# Designing a minibinder for an acidic cupin surface

How can a small protein grip a surface where carboxylates lie beside hydrophobic side chains and exposed backbone? Covering the hydrophobic groups is favorable, but polar groups that lose their water need new partners. This is the problem posed by a site on the (S)-ureidoglycine aminohydrolase cupin domain-containing protein. All structures and outcomes here are computed predictions, untested by experiment.

Target sequence: MSDRLIRFDKAAMEPETGAPDKAKVRSGRPTQKTWNFEDDGNGLFAGIWESSAGEWDVEYTEWEFFHILEGVSVLTEEGGEPVKLTAGDSFVIRPGFKGRWRVVEPTKKHYVVKV

Starting binder sequence: RREYLNRRVEVKLRFEGVPPEVARLVLVWFRLRNASIREARPGVYEVDVTRRFVERNERSLRRLLNWIREEFGNLSITVEPGDDRVVITIKRVQ

Predicted starting complex, target first:
Amino acid sequence: MSDRLIRFDKAAMEPETGAPDKAKVRSGRPTQKTWNFEDDGNGLFAGIWESSAGEWDVEYTEWEFFHILEGVSVLTEEGGEPVKLTAGDSFVIRPGFKGRWRVVEPTKKHYVVKV
Amino acid sequence: RREYLNRRVEVKLRFEGVPPEVARLVLVWFRLRNASIREARPGVYEVDVTRRFVERNERSLRRLLNWIREEFGNLSITVEPGDDRVVITIKRVQ
């Protein structure tokens, strides 16, 4: 089907569930769900991500826009100050970002990723 | 069956002489699906998933690998299937 308008409907798709690599987890036991509603076959993704509480190291080799739907997280780049993420906040992470993501209250976001 | 779909599958990714963007495309594809990825040695990664993950995502992975094959000419992509282990090797050919 040539569907040029895609609704982000979680009920229509089973999420991919997982966790950060154990070696990267700093605290907690975060569990994550991802719905990739857009996947163009060459590195463009868009969808919904959710995580339970925990903290893990992140390193971005991709570009990401995200908008926080719910919850409280803190994102800290190495050498930088913590940045609080709450509902209504939008950000862009550029390739090369290295730091940590701490989920304080279970967090949900819309995202767009380009590799 | 449900027990089969819950079985663990190791996906071994081997990148030999490929452009860095090729490895990024594949690794990010797995990471965005919440797969646990470990670098066993330079250019060799081990991904721990389930049979269900493999079954659900086979078409999407095949599309990505085909696109890589078409876009980056001079790459050999080999997929060695298996119930407990899948080996994907991407290497530069001359």

The 94-residue binder meets the target mainly through helices 2 and 3. Each trial changes the template, meaning the best design so far, and is compared with it. Only changes from a trial that improves on the template are carried forward.

## Strand 1 and the contacts around target E16 and D39

Trial 1. Binder V11, in strand 1, has no lasting contact with the target. What does V11I do?

Result: Predicted binding is weaker, and the binder can no longer be placed reliably on the target. The contacts do not explain this, though the extra carbon may disturb the binder's own packing.

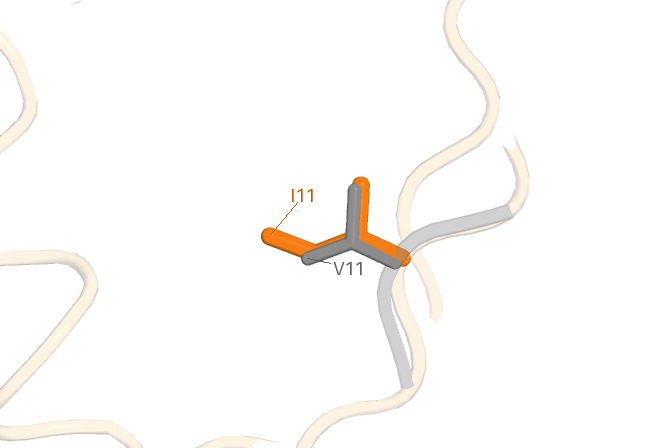
V11I, with the old side chain gray and the new one orange; target residues, blue in other close-ups, are too distant to appear. Throughout, dashed lines are the polar contacts of just the one model drawn; a bond that most other predictions lack is treated as absent in the text.

Trial 2. Binder R33 in helix 2 and R63 in helix 3 both form salt bridges with target D39. R33 also rests against target E16, and R63 hydrogen-bonds to the D39 backbone. What follows from R33M with R63I?

Result: Predicted affinity is about the same. M33 lies against target E16 and N36, I63 has no stable partner, and binder L32 gains contact with target Y111. The added packing may offset the lost salt bridges.

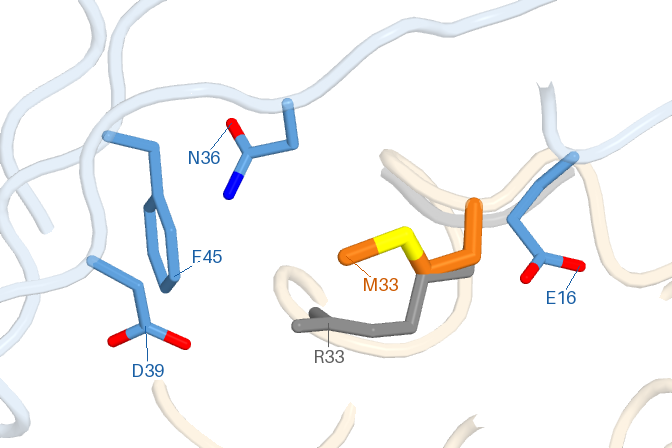
R33M beside target E16, N36, D39 and F45.

Trial 3. What if R33N alone replaces the arginine that spans target E16 and D39?

Result: Predicted affinity is lower, with no dependable bound arrangement. Since methionine is tolerated in trial 2, lost charge is probably not the whole reason. Asparagine may be too short and polar to supply the packing.

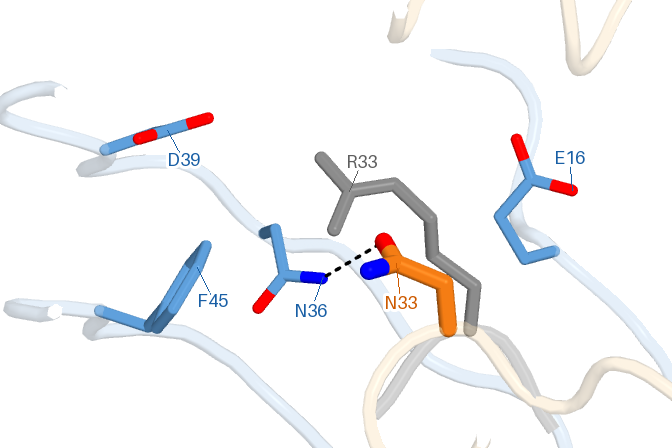
R33N with target E16, N36, D39 and F45.

Trial 4. Binder L64, in helix 3, only grazes target G41 and N42. How does L64N fare?

Result: Predicted binding is essentially unchanged. N64 hydrogen-bonds to target D39, and both it and binder W67 contact target G41, but binder R63 loses its salt bridge to D39. One polar contact seems to be traded for another.

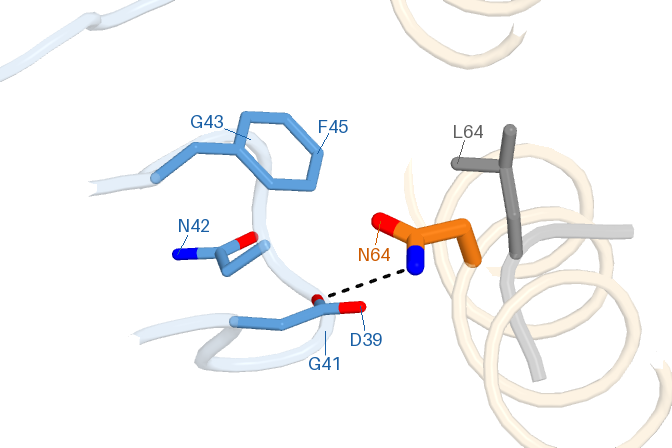
L64N near target D39, G41, N42, G43 and F45.

Trial 5. At the end of helix 2, binder N34 hydrogen-bonds to target T34 and the E16 backbone, and touches target G18 and Q32. What is the effect of N34S?

Result: There is no clear shift in predicted affinity. Serine keeps the bond to target T34 and sits against T17 and G18, while binder R38 reaches target D21. A small hydroxyl side chain appears to be an adequate substitute for the amide.

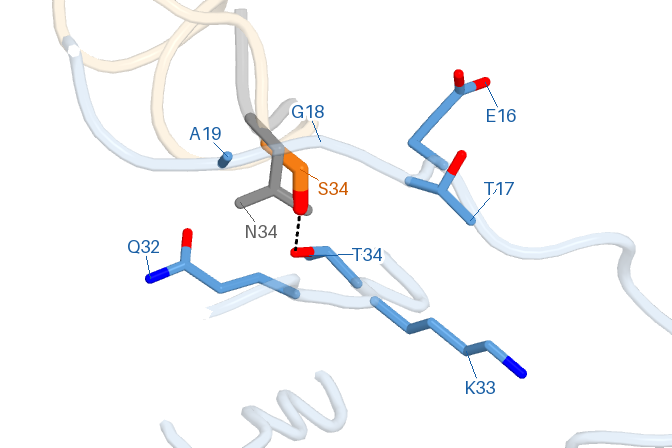
N34S among target E16, T17, G18, Q32 and T34.

## Along helices 2 and 3

Trial 6. Binder R56, in helix 3, forms a salt bridge with target E16 and hydrogen-bonds to the backbone of E14 and P15. Binder R33 contacts target E16 and D39. What happens with R33W and R56Y together?

Result: Predicted binding is much weaker, and the binder's position becomes uncertain. Rigid, uncharged rings probably suit this acidic patch poorly, although the two changes cannot be judged separately.

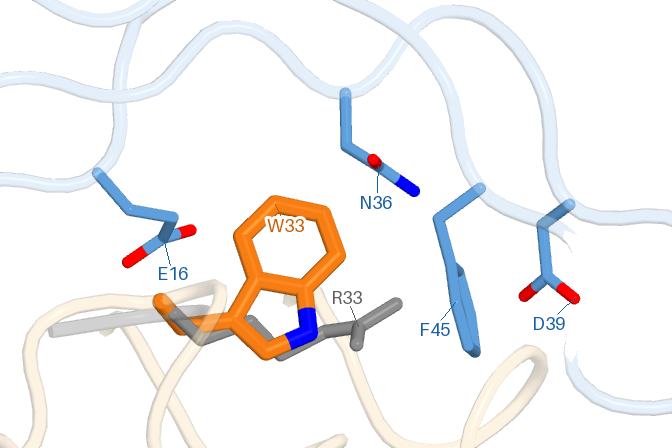
R33W next to target E16, N36, D39 and F45.

Trial 7. Farther along helix 3, binder R63 pairs with target D39 and binder W67 leans on target N42. How does the design respond to R63N with W67L?

Result: The pair lowers predicted affinity and leaves no trustworthy model of the complex. Smaller side chains may cover this target loop less well, but either change could be responsible.

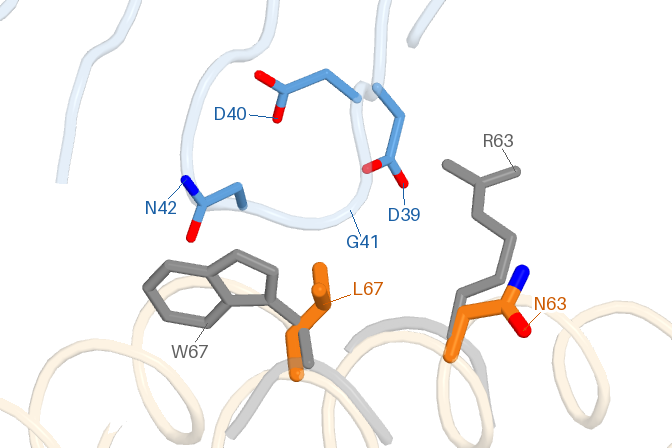
W67L and R63N by target D39, D40, G41 and N42.

Trial 8. Binder N57, in helix 3, hydrogen-bonds to target E16. What does N57Y bring?

Result: Predicted affinity is far lower, and no convincing binding mode emerges. Tyrosine can also donate a hydrogen bond, but its hydroxyl lies much farther out, so the ring probably crowds a space that fits the short amide.

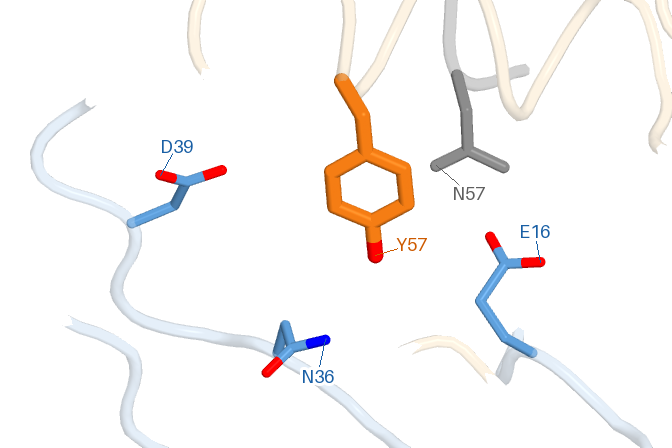
N57Y with target E16, N36 and D39.

Trial 9. In helix 2, binder R24 lies against target T61, and binder W29 against target F45. What comes of R24M plus W29V?

Result: Much weaker binding is predicted, without a reliable placement. Valine offers far less surface to target F45 than tryptophan does, which is a plausible cause, though R24M may contribute.

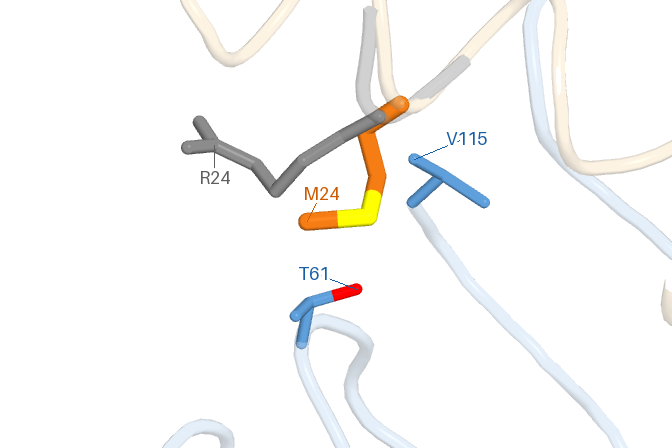
R24M, with the variant laid onto the template's pose, near target T61 and V115.

Trial 10. What does R56M do by itself, at the arginine that engages target E16 and the backbone of E14 and P15?

Result: Predicted binding is far weaker, and the complex is poorly defined. Methionine is long and flexible but has neither a charge nor side-chain hydrogen-bond donors. This suggests that position 56 depends on arginine's guanidinium group.

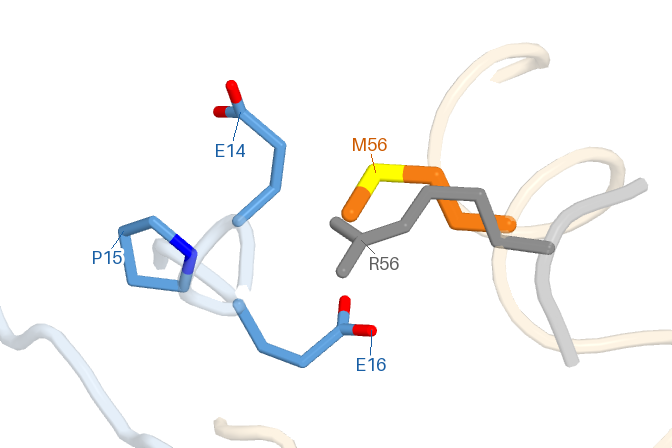
R56M beside target E14, P15 and E16.

## The ends of helix 2 and the aromatic contacts

Trial 11. Binder E21, near the start of helix 2, makes no consistent target contact. What happens with E21Q?

Result: Predicted affinity is much higher, and this design becomes the template. Q21 only brushes target V115, while binder R63 loses its salt bridge and backbone hydrogen bond to target D39, so the contacts alone do not explain the gain. Removing a negative charge may ease repulsion from the acidic target, whose modelled chain ends at V115.

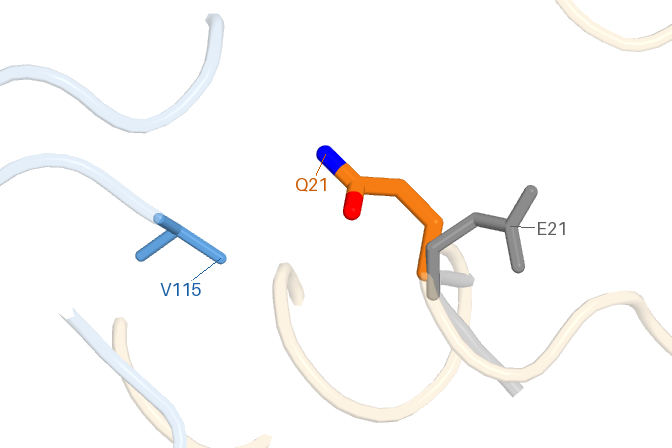
E21Q near target V115.

Trial 12. Binder N34 still bonds to target T34 and the E16 backbone, beside G18 and Q32. How does N34T compare?

Result: Predicted binding is stronger, and N34T joins the template. The threonine hydrogen-bonds to the backbone of target T17 and G18 and keeps contact with G18 and Q32. Binder L32 moves its backbone hydrogen bond from target N36 to target T34 and meets Y111. As serine makes no clear difference on the earlier template, threonine's methyl group may help seat the hydroxyl.

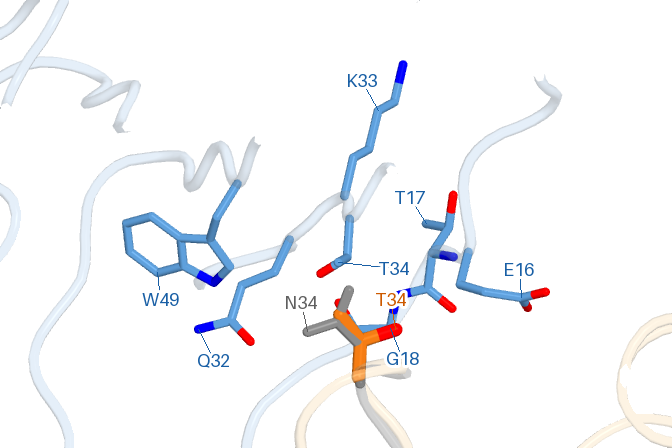
N34T among target E16, T17, G18, Q32 and T34.

Trial 13. Binder W29 contacts target F45, and binder W67 contacts target N42. What if W29Y and W67Y are made together?

Result: Predicted affinity is much lower, and the binder finds no well-defined position. At least one site apparently needs something that tyrosine lacks, but this trial cannot say which.

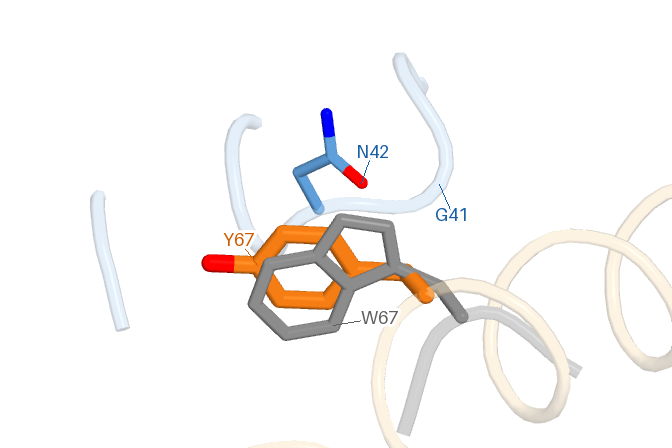
W67Y beside target G41 and N42.

Trial 14. Binder A35, in the loop after helix 2, has no persistent target contact, while binder W67 rests on target N42. What about A35G with W67Y?

Result: Stronger binding is predicted, and both changes enter the template. Y67 keeps the N42 contact, and G35 lightly touches target A19, P20, D21 and Q32. Binder T34 exchanges its bonds to target T17 and G18 for a backbone-to-backbone bond with A19. Binder S36 also bonds to the A19 backbone and lies against target P20. Glycine's flexibility may permit this fit, though neither change is tested alone.

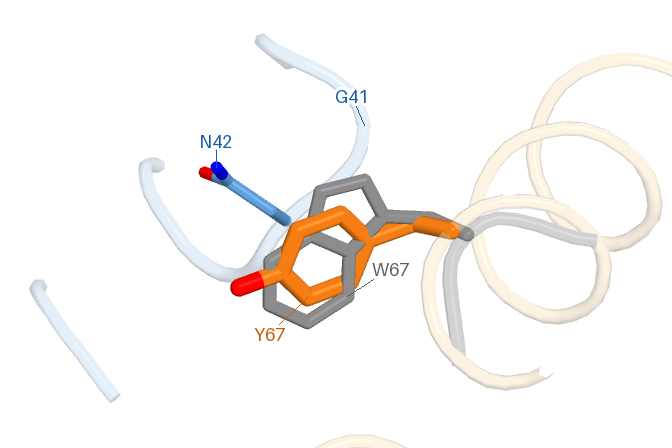
W67Y with target G41 and N42.

Trial 15. With Y67 in the template, what does W29Y alone do at the contact with target F45?

Result: Predicted binding is much weaker. Y29 still touches F45, but binder S60 loses its hydrogen bond to target D39, and binder S36 now bonds to target A19 through its own backbone. Tryptophan's larger ring system probably fills this space better, which would also fit trials 9 and 13.

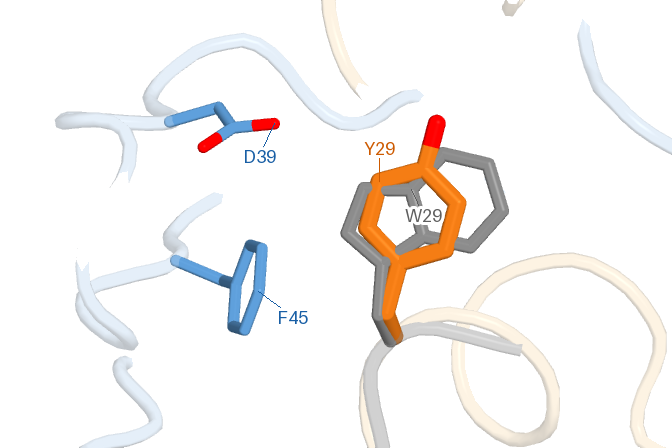
W29Y near target D39 and F45.

## The target's sheet and its flanking loops

Trial 16. Binder R31, in helix 2, forms a salt bridge with target E62. What is the effect of R31K?

Result: Predicted affinity holds about level, so the template keeps arginine. Lysine preserves the salt bridge and adds a hydrogen bond to the backbone of target E59. Either positive side chain seems to serve.

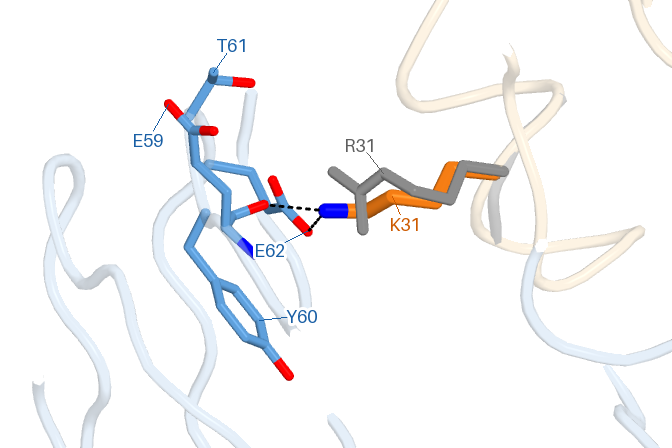
R31K alongside target E59, Y60, T61 and E62.

Trial 17. Binder L32 nestles against target N36, F45 and Y111, with its backbone bonded to target T34. Binder R41, in strand 2, has no regular target partner. How do L32F and R41E fare together?

Result: Far lower affinity is predicted, with no credible bound arrangement. Phenylalanine may overfill the leucine's space, or glutamate may add repulsion or unsettle the binder's fold. The trial does not distinguish these causes.

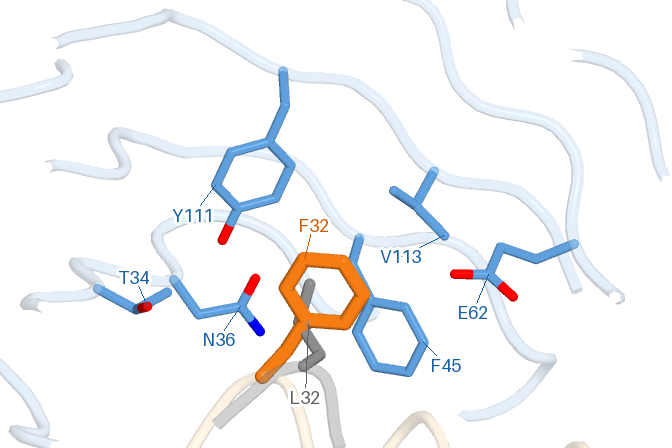
L32F among target T34, N36, F45, E62, Y111 and V113.

Trial 18. In the current template, binder R63 hydrogen-bonds to the backbone of target D39 and D40. What does R63Y do?

Result: The change makes predicted binding much weaker and the placement unreliable. Because isoleucine is tolerated here alongside R33M in trial 2, a poor fit of the ring may matter more than the lost bonds, though the templates differ.

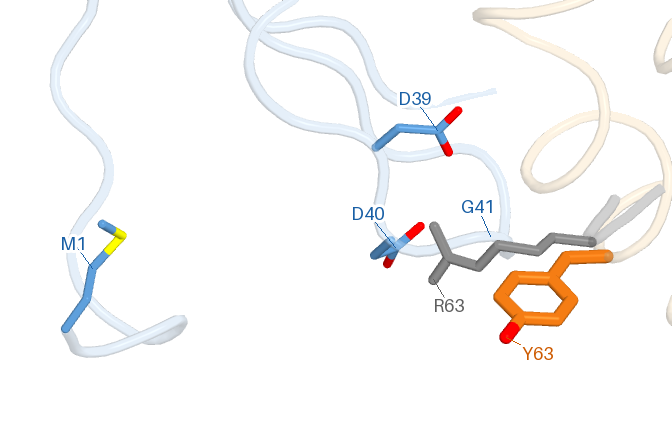
R63Y near target M1, D39, D40 and G41.

## The interface as a whole

The best design is the template from trial 14, carrying E21Q, N34T, A35G and W67Y. Its predicted binding is much stronger than that of the starting design, and its interface is modelled with confidence.

Final sequence: RREYLNRRVEVKLRFEGVPPQVARLVLVWFRLRTGSIREARPGVYEVDVTRRFVERNERSLRRLLNYIREEFGNLSITVEPGDDRVVITIKRVQ

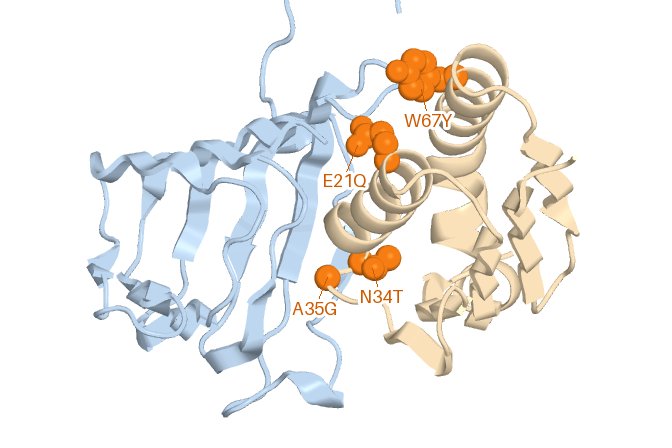
The final complex, with the target pale blue, the binder pale orange and side chains that differ from the start as orange spheres.

What does this target want from a binder? The predictions favor a closely fitted hydrophobic center, with binder W29 on target F45 and binder L32 against target F45 and Y111. Even tyrosine is a poor substitute at 29. Binder L25 and V28 extend this surface to target V115, though neither is varied.

Around that center, they favor positive charges and hydrogen-bond donors facing the target's acids, above all binder R56 and the compact N57 at target E16. Arginine or lysine suits binder position 31, opposite target E62. Position 33 appears to need a long, flexible side chain, and R63 suits the target's D39 loop, although the salt bridges from these two positions seem dispensable.

At the binder's edges, the predictions prefer neutral glutamine to glutamate at 21 and threonine to asparagine at 34. They also favor G35 together with Y67, a combination in which binder T34 and S36 bond to the backbone of target A19. They argue against shrinking W29, removing the charged tip of R56, putting asparagine at 33, or placing tyrosine at 57 or 63. V11I adds a caution: even a conservative change away from the interface can weaken predicted binding.